Mutating a nanobody against Vagococcus acidifermentans acylphosphatase

The target is acylphosphatase from Vagococcus acidifermentans: MPDFPETELIAKRLIFSGNVQGVGFRQQFSLIAKKVGVTGWVRNLPDGRVESLVQGTEEKIAFLISYMQQQKRLFIRDVAEEQRDVSSELSHFSILY

The starting nanobody, numbered sequentially along its chain, is: EVQLVESGGGLVQAGGSLRLSCAASGFTLSDSIMTWYRQAPGKEREWVAAILSSGLTYYADSVKGRFTISRDNSKNTVYLQMNSLKPEDTAVYYCNVLDRDTKHHMKDYWGQGTQVTVSS

Computed backbone of the complex, before any changes:
């Protein structure tokens, strides 16, 4: 097997700014997160932004972010990232309301 | 300077096969993520397949079982083998490379696209 650091889990808090609410963002995000095995959650913030906590390998998280940025109906102006501690309790991916 | 060179597009009969290639140059030592997208006239760009630096692969449901993405690291090239082609696979196919070696930022690169036309 290749000797990668691909098995190291990290966690990040993501904040998406732009025209990101009311356009299917959370549903699309959740779909791809589940497909690649990223755990955590996504929710709308009262100020119009979308917040997520994601846990997975760095490359899976990078793919998820890149995938979302390529969706032309989602006008993502900015993605803020902040490292968080990994948690064993994040075992699935949820949309929070 | 990063460059992407796509090849393998063309006209093929339904049920036939094509292999697309995307050769990348100008990479650093960092691993990359390779993705194929396609866009048919009048439709939104659609994700097709991805291969992660770890070797894990993922496919859109519409192509799973018919298309295979693979990587030859010695040639810095990613392939899309397309079997059992259908007229609805007709599209311009784009490769996208996400490079992780820039300072805390992910930078992506796109090819010019290659036309695939599947006749009935």
């Amino acid at each position: 097997m290749p000797d990668f650091p691909e098995t190291e889990l990290i966690a990040k808090r993501l904040i998406f700014s732009g025209n990101v609410q009311g356009v299917g963002f959370r549903q699309q995000f959740s779909l791809i997160a589940k497909k690649v095995g990223v755990t955590g959650w996504v929710r709308n913030l009262p100020d119009g932004r979308v917040e997520s906590l994601v846990q997975g390998t760095e490359e899976k998280i990078a793919f998820l972010i890149s995938y979302m940025q390529q969706q032309k109906r989602l006008f993502i102006r900015d993605v803020a990232e902040e490292q968080r501690d990994v948690s064993s309790e994040l075992s699935h991916f949820s949309i929070l309301y | 300077e990063v460059q992407l060179v796509e090849s393998g597009g063309g006209l093929v009969q339904a049920g036939g096969s094509l292999r697309l290639s995307c050769a990348a140059s100008g990479f650093t030592l960092s691993d990359s993520i390779m993705t194929w997208y396609r866009q048919a006239p009048g439709k939104e760009r659609e994700w097709v397949a991805a291969i992660l630096s770890s070797g894990l692969t993922y496919y859109a449901d519409s192509v799973k079982g018919r298309f295979t993405i693979s990587r030859d690291n010695s040639k810095n090239t990613v392939y899309l083998q397309m079997n059992s082609l259908k007229p609805e696979d007709t599209a311009v196919y784009y490769c996208n490379v996400l490079d992780r070696d820039t300072k805390h930022h992910m930078k992506d690169y796109w090819g010019q696209g290659t036309q695939v036309t599947v006749s009935s």

All structures and binding outcomes here are computational predictions, and none has been measured.

1. What does Y58F in the nanobody's CDR2 do? Predicted affinity falls. Y58 rests against target V36, and phenylalanine keeps the ring while giving up the hydroxyl. The variant cannot be placed reliably on the target, so a role for that hydroxyl is only an inference. The starting sequence remains the working design.

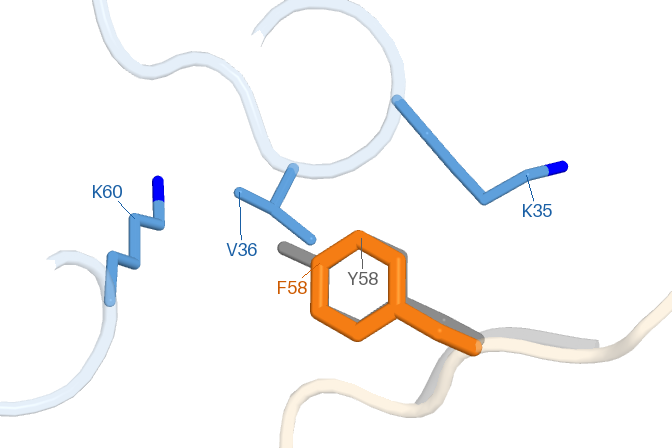
Y58F is overlaid on the earlier pose near target K35, V36 and K60, with the old side chain in gray, the new one in orange and target residues in blue. In every panel, a dashed line is a polar contact in that particular model; the description keeps to bonds found in a majority of the models.

2. How does Y58Q fare at the same position? It is predicted to bind much more weakly, and no dependable pose emerges. Glutamine can form hydrogen bonds but has no aromatic ring to lay against target V36. Since the loss is larger than with phenylalanine, the ring probably matters, and Y58 stays.

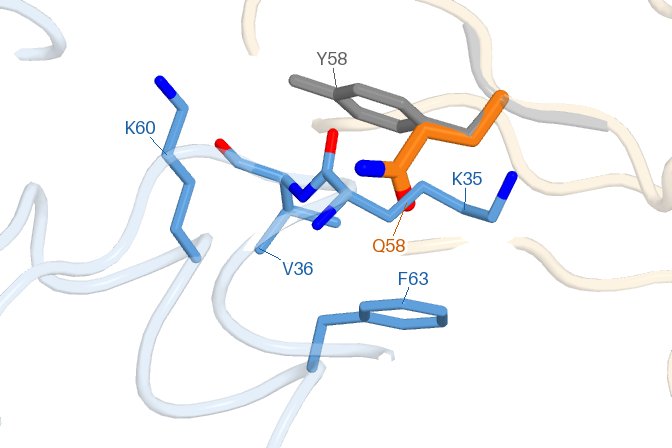
Y58Q is overlaid on the earlier pose beside target K35, V36, K60 and F63.

3. What follows from R100K in CDR3? Predicted binding is essentially unchanged. R100 forms a salt bridge with target E58, whereas lysine, though also positive, finds no lasting partner. That bridge therefore seems to contribute little in this pose. The working design keeps R100.

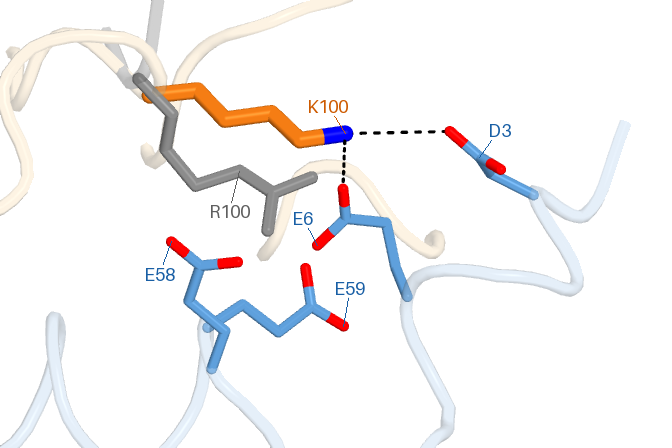
R100K is shown with target D3, E6, E58 and E59.

4. What happens with L52R in CDR2? Predicted affinity falls sharply. L52 lies against target E59, and although arginine could in principle pair with that glutamate, the variant has no trustworthy pose. A long, charged side chain may fit poorly where a compact, nonpolar one sits. The mutation is dropped.

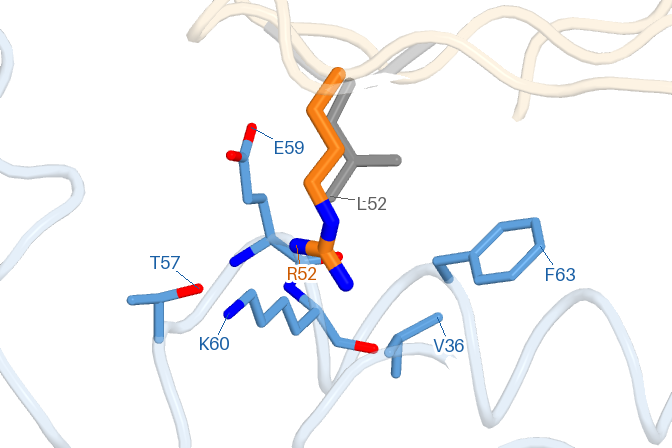
L52R is superimposed on the earlier pose among target V36, T57, E59, K60 and F63.

5. And what about L52I? This too is expected to reduce affinity greatly, and the binding geometry becomes uncertain. Isoleucine matches leucine in size and is also hydrophobic, but it branches closer to the backbone. The fit against target E59, or the conformation of CDR2, may thus depend on leucine's particular shape. L52 is retained.

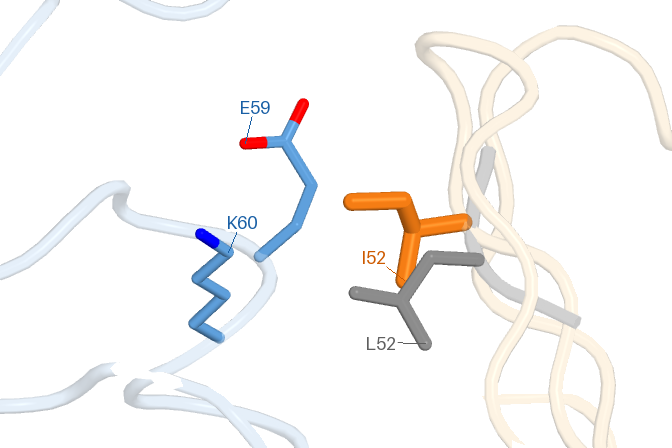
L52I appears next to target E59 and K60.

6. How does M106N in CDR3 affect the design? Predicted affinity stays about level. M106 contacts target A62, while the shorter, polar asparagine only grazes target L31 in a shifted pose. In that pose nanobody S53 hydrogen-bonds to target Q70, and nanobody L98 meets target I32 and Y67. One arrangement seems to be traded for another of similar worth, and the variant is not carried forward.

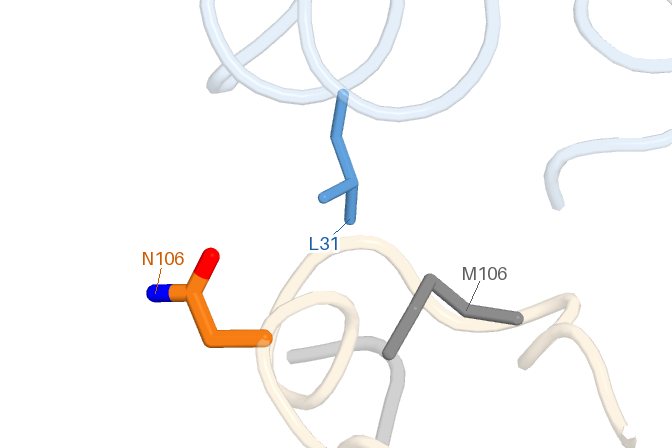
M106N is shown near target L31, with the old binder overlaid on the new pose.

7. What is the effect of L98P in CDR3? Predicted affinity rises. L98 sits against target A62, whereas the proline sits against S66, one turn along the same helix, and the pose shifts. Proline offers a compact nonpolar ring and restricts the backbone, so it may hold CDR3 in a shape that suits this helix. L98P enters the working design.

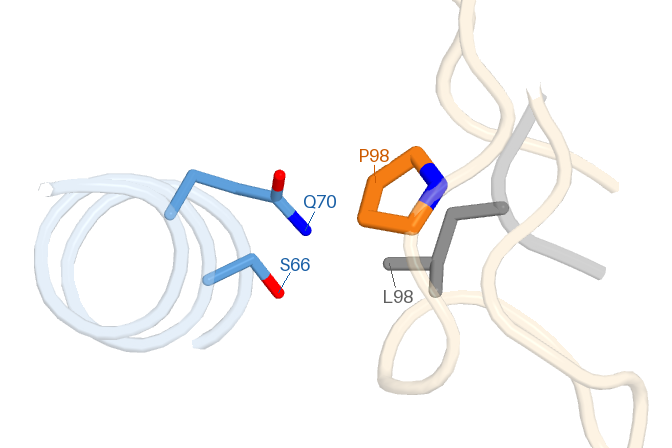
L98P is shown with target S66 and Q70, with the old binder superimposed on the new pose.

8. What does Y58F do now that P98 is present? Predicted binding is again reduced. This time the phenylalanine is seen touching target V36, just as tyrosine does, and framework W110 gains a contact with target Q70. These contacts do not explain the loss, but the same result in two backgrounds suggests that the hydroxyl is useful. Y58 stays.

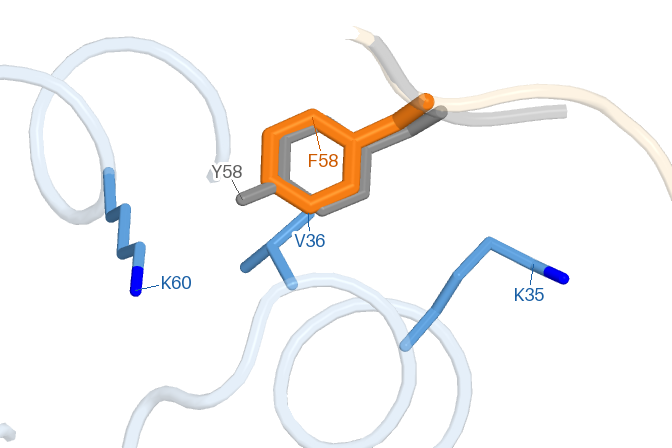
Y58F is drawn beside target K35, V36 and K60.

9. Does H105R in CDR3 make a difference? Predicted binding is more or less unchanged. H105 has no persistent contact with the target, while the longer arginine reaches target Q69, and nanobody W110 picks up target Q70. Extra contacts evidently need not bring a predicted gain, and the working design keeps histidine.

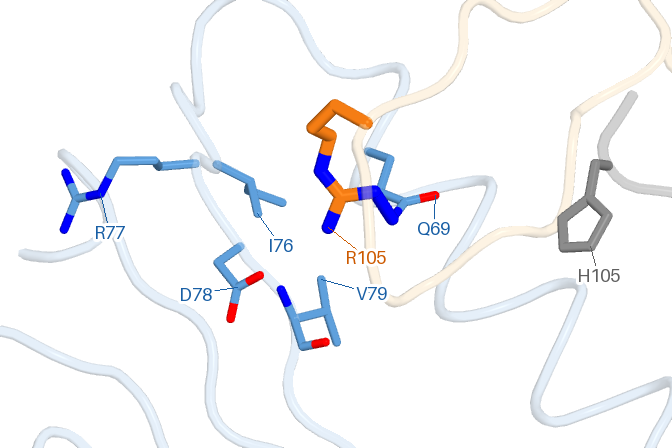
H105R is shown near target Q69, I76, R77, D78 and V79, with the old binder placed on the new pose.

10. What comes of S32K in CDR1? The variant is predicted to bind more tightly. Neither serine nor lysine makes a stable contact with the target, so the contacts offer no explanation. A longer-range effect of the positive charge or a change in the loop's preferred shape is possible. S32K joins L98P in the working design.

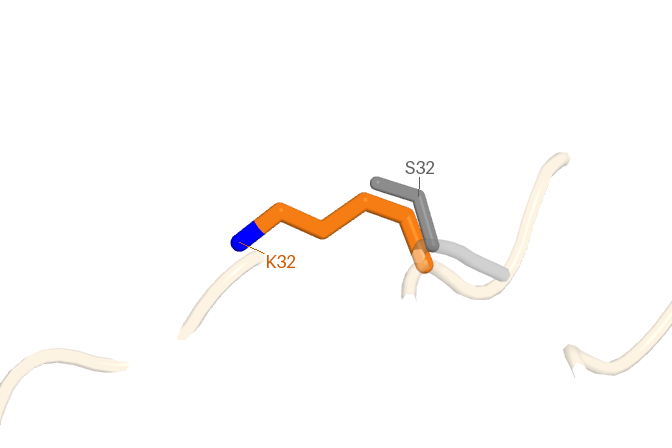
S32K is shown with no target residue close enough to draw.

11. How does the design respond to Y59I in CDR2? Predicted affinity falls. Y59 hydrogen-bonds to target K35 through its backbone, and isoleucine preserves that bond, while neighbouring Y58 gains one to the backbone of target V36. The cause is not apparent from these contacts, though the tyrosine side chain may help support the nanobody's own structure. Y59 is kept.

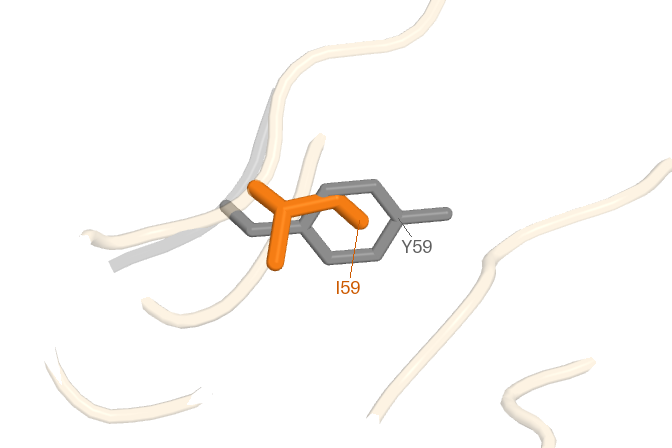
Y59I appears alone, as no target residue lies near enough to be drawn.

12. What does L52Y in CDR2 bring? It is expected to reduce affinity severely. In the working design L52 nestles against target E59, K60 and F63, but with tyrosine no reliable complex is predicted. The larger ring may crowd this site. Together with arginine and isoleucine, it points to a need for leucine's size and shape, so L52 remains.

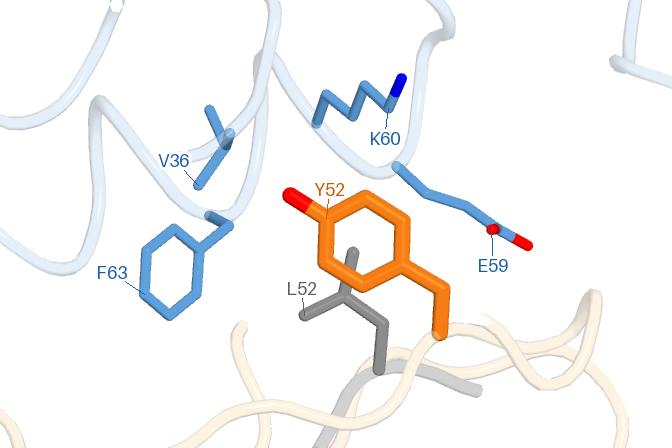
L52Y is shown among target V36, E59, K60 and F63.

13. What happens when CDR3 carries M106L? Predicted binding is improved. Methionine touches target S66 and Q69, whereas leucine lies against Q69 and Q70, and the backbone of nanobody H104 gains a hydrogen bond to Q69. Meanwhile nanobody I33 loses contact with target A62, and nanobody L52 with target K60. Being less flexible than methionine, leucine may settle the loop against the two glutamines well enough to outweigh those losses. The working design becomes S32K/L98P/M106L.

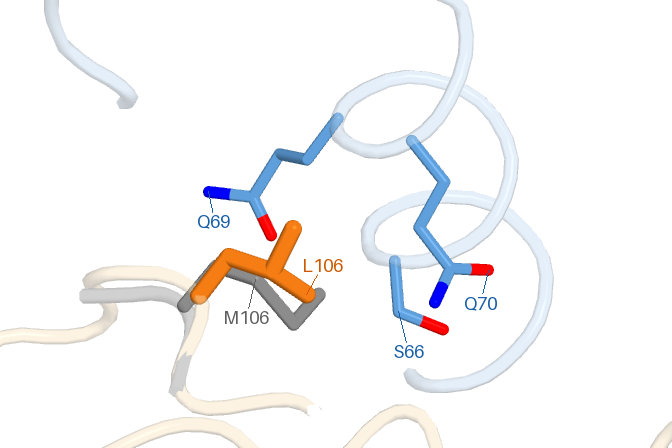
M106L is drawn with target S66, Q69 and Q70.

14. How does R100H in CDR3 compare? It is predicted to bind more weakly. By now R100 lies along target I65 and forms a salt bridge with target E81, despite the nearby positive charge of target K12. Histidine, shorter and mostly neutral, merely brushes target A62. Nanobody H104 also loses its backbone bond to target Q69 and its packing against E81, although nanobody I33 regains A62. Arginine's reach and charge probably help anchor the loop in this pose, and R100 stays.

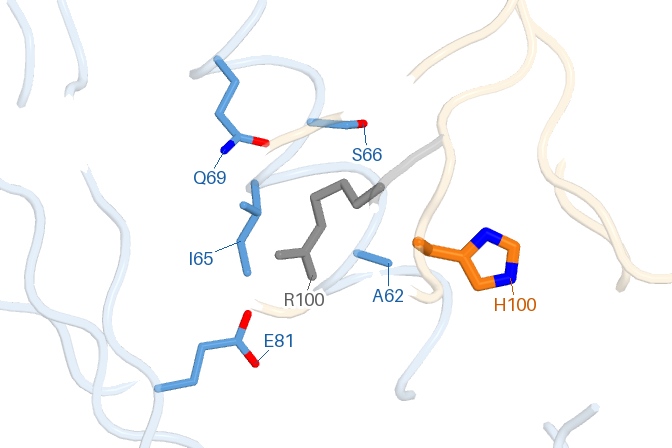
R100H is shown with target A62, I65, S66, Q69 and E81.

15. What is the result of H105L in CDR3? Predicted affinity falls. H105 now skims target Q69 and D78, while leucine retains only a faint contact with Q69. A polar side chain may suit these polar surroundings better, which would fit the earlier tolerance of arginine, but such light contacts are weak evidence. The mutation is not adopted.

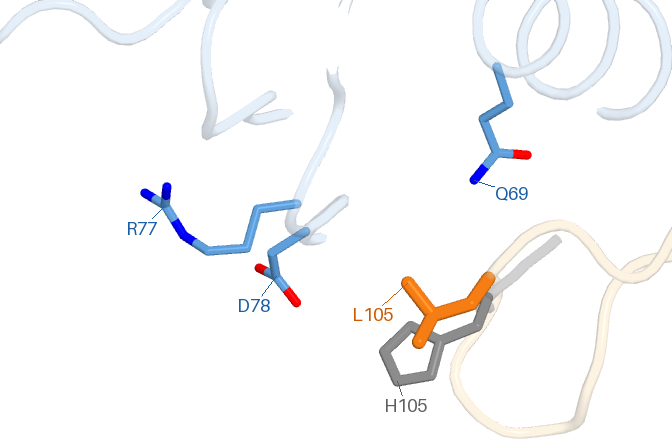
H105L appears beside target Q69, R77 and D78.

16. What does S53D do in CDR2? Predicted binding is greatly reduced. S53 hydrogen-bonds to target E59, whereas aspartate forms a salt bridge with target K35 in a shifted pose. Nanobody Y37 loses its hydrogen bond to target Q71, L52 its contact with target F63, and Y59 its backbone bond to target K35. Repulsion between the new carboxylate and E59 plausibly drives the move, and the new bridge does not appear to compensate. S53 is retained.

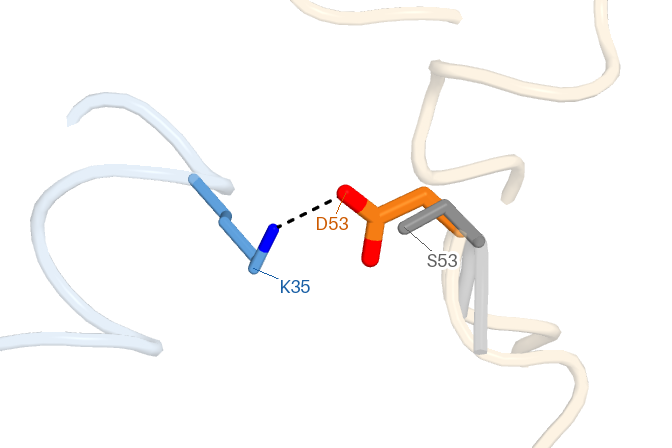
S53D is shown with target K35, with the old binder overlaid on the new pose.

17. How does A50G in CDR2 turn out? Predicted affinity is about the same. The alanine methyl touches target F63, and glycine gives up that contact. Nanobody S54 also loses a hydrogen bond to target E59, while I33 regains target A62 and R100 is no longer close to target K12. These changes may offset one another, and the working design keeps A50.

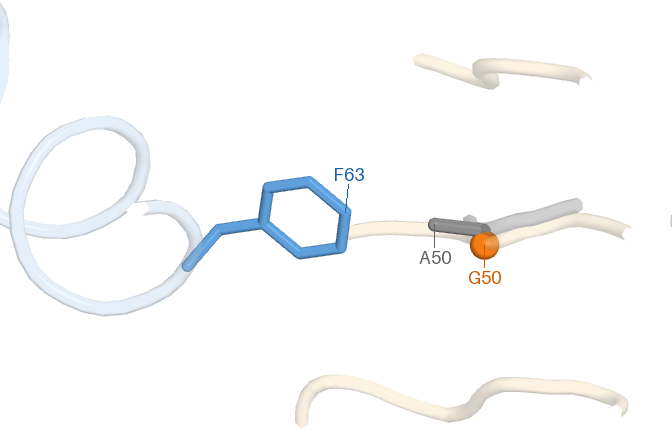
A50G is drawn next to target F63.

The best design overall carries S32K/L98P/M106L. It is predicted to bind far more tightly than the starting nanobody, and its interface is modelled with confidence. Its sequence is: EVQLVESGGGLVQAGGSLRLSCAASGFTLSDKIMTWYRQAPGKEREWVAAILSSGLTYYADSVKGRFTISRDNSKNTVYLQMNSLKPEDTAVYYCNVPDRDTKHHLKDYWGQGTQVTVSS

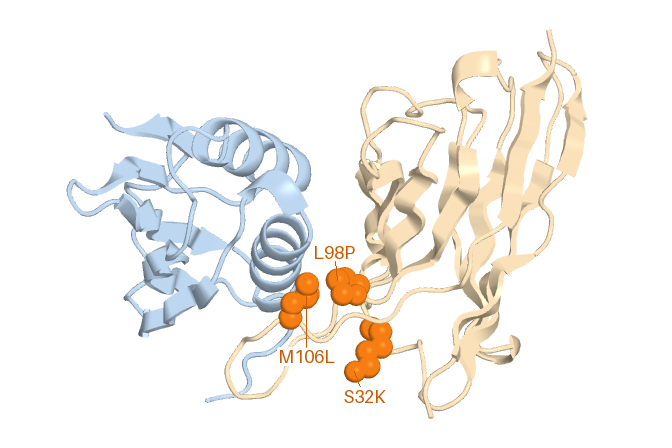
The whole final complex shows the target in pale blue and the nanobody in pale orange, with the side chains of S32K/L98P/M106L as orange spheres.

Against this target, the predictions favor a binder that covers a largely helical surface with well-fitted nonpolar side chains and surrounds them with polar partners. Nanobody I33, W47, A50 and L52 gather around target F63, with W47 also reaching target K35 and Y67. Position 52 strongly prefers leucine among the residues tried, whereas position 50 tolerates glycine. Tyrosine is favored at nanobody position 58, against target K35 and V36, and at 59, even though the contact there is through the backbone.

Among the polar contacts, the small, neutral S53 and S54 of CDR2 hydrogen-bond to target E59. Framework D61 pairs with target K35, and nanobody Y37, N96 and D108 hydrogen-bond to target Q70, though no variant tests these four positions. In CDR3, the predictions favor proline at 98, leucine at 106 against target Q69 and Q70, and arginine over histidine at 100, reaching target I65 and E81. Lysine at CDR1 position 32 is favored without any steady contact.

The predictions argue most strongly against placing an acidic residue at nanobody position 53, enlarging or reshaping L52, and removing the ring of Y58. They also disfavor phenylalanine at 58, isoleucine at 59 and leucine at 105.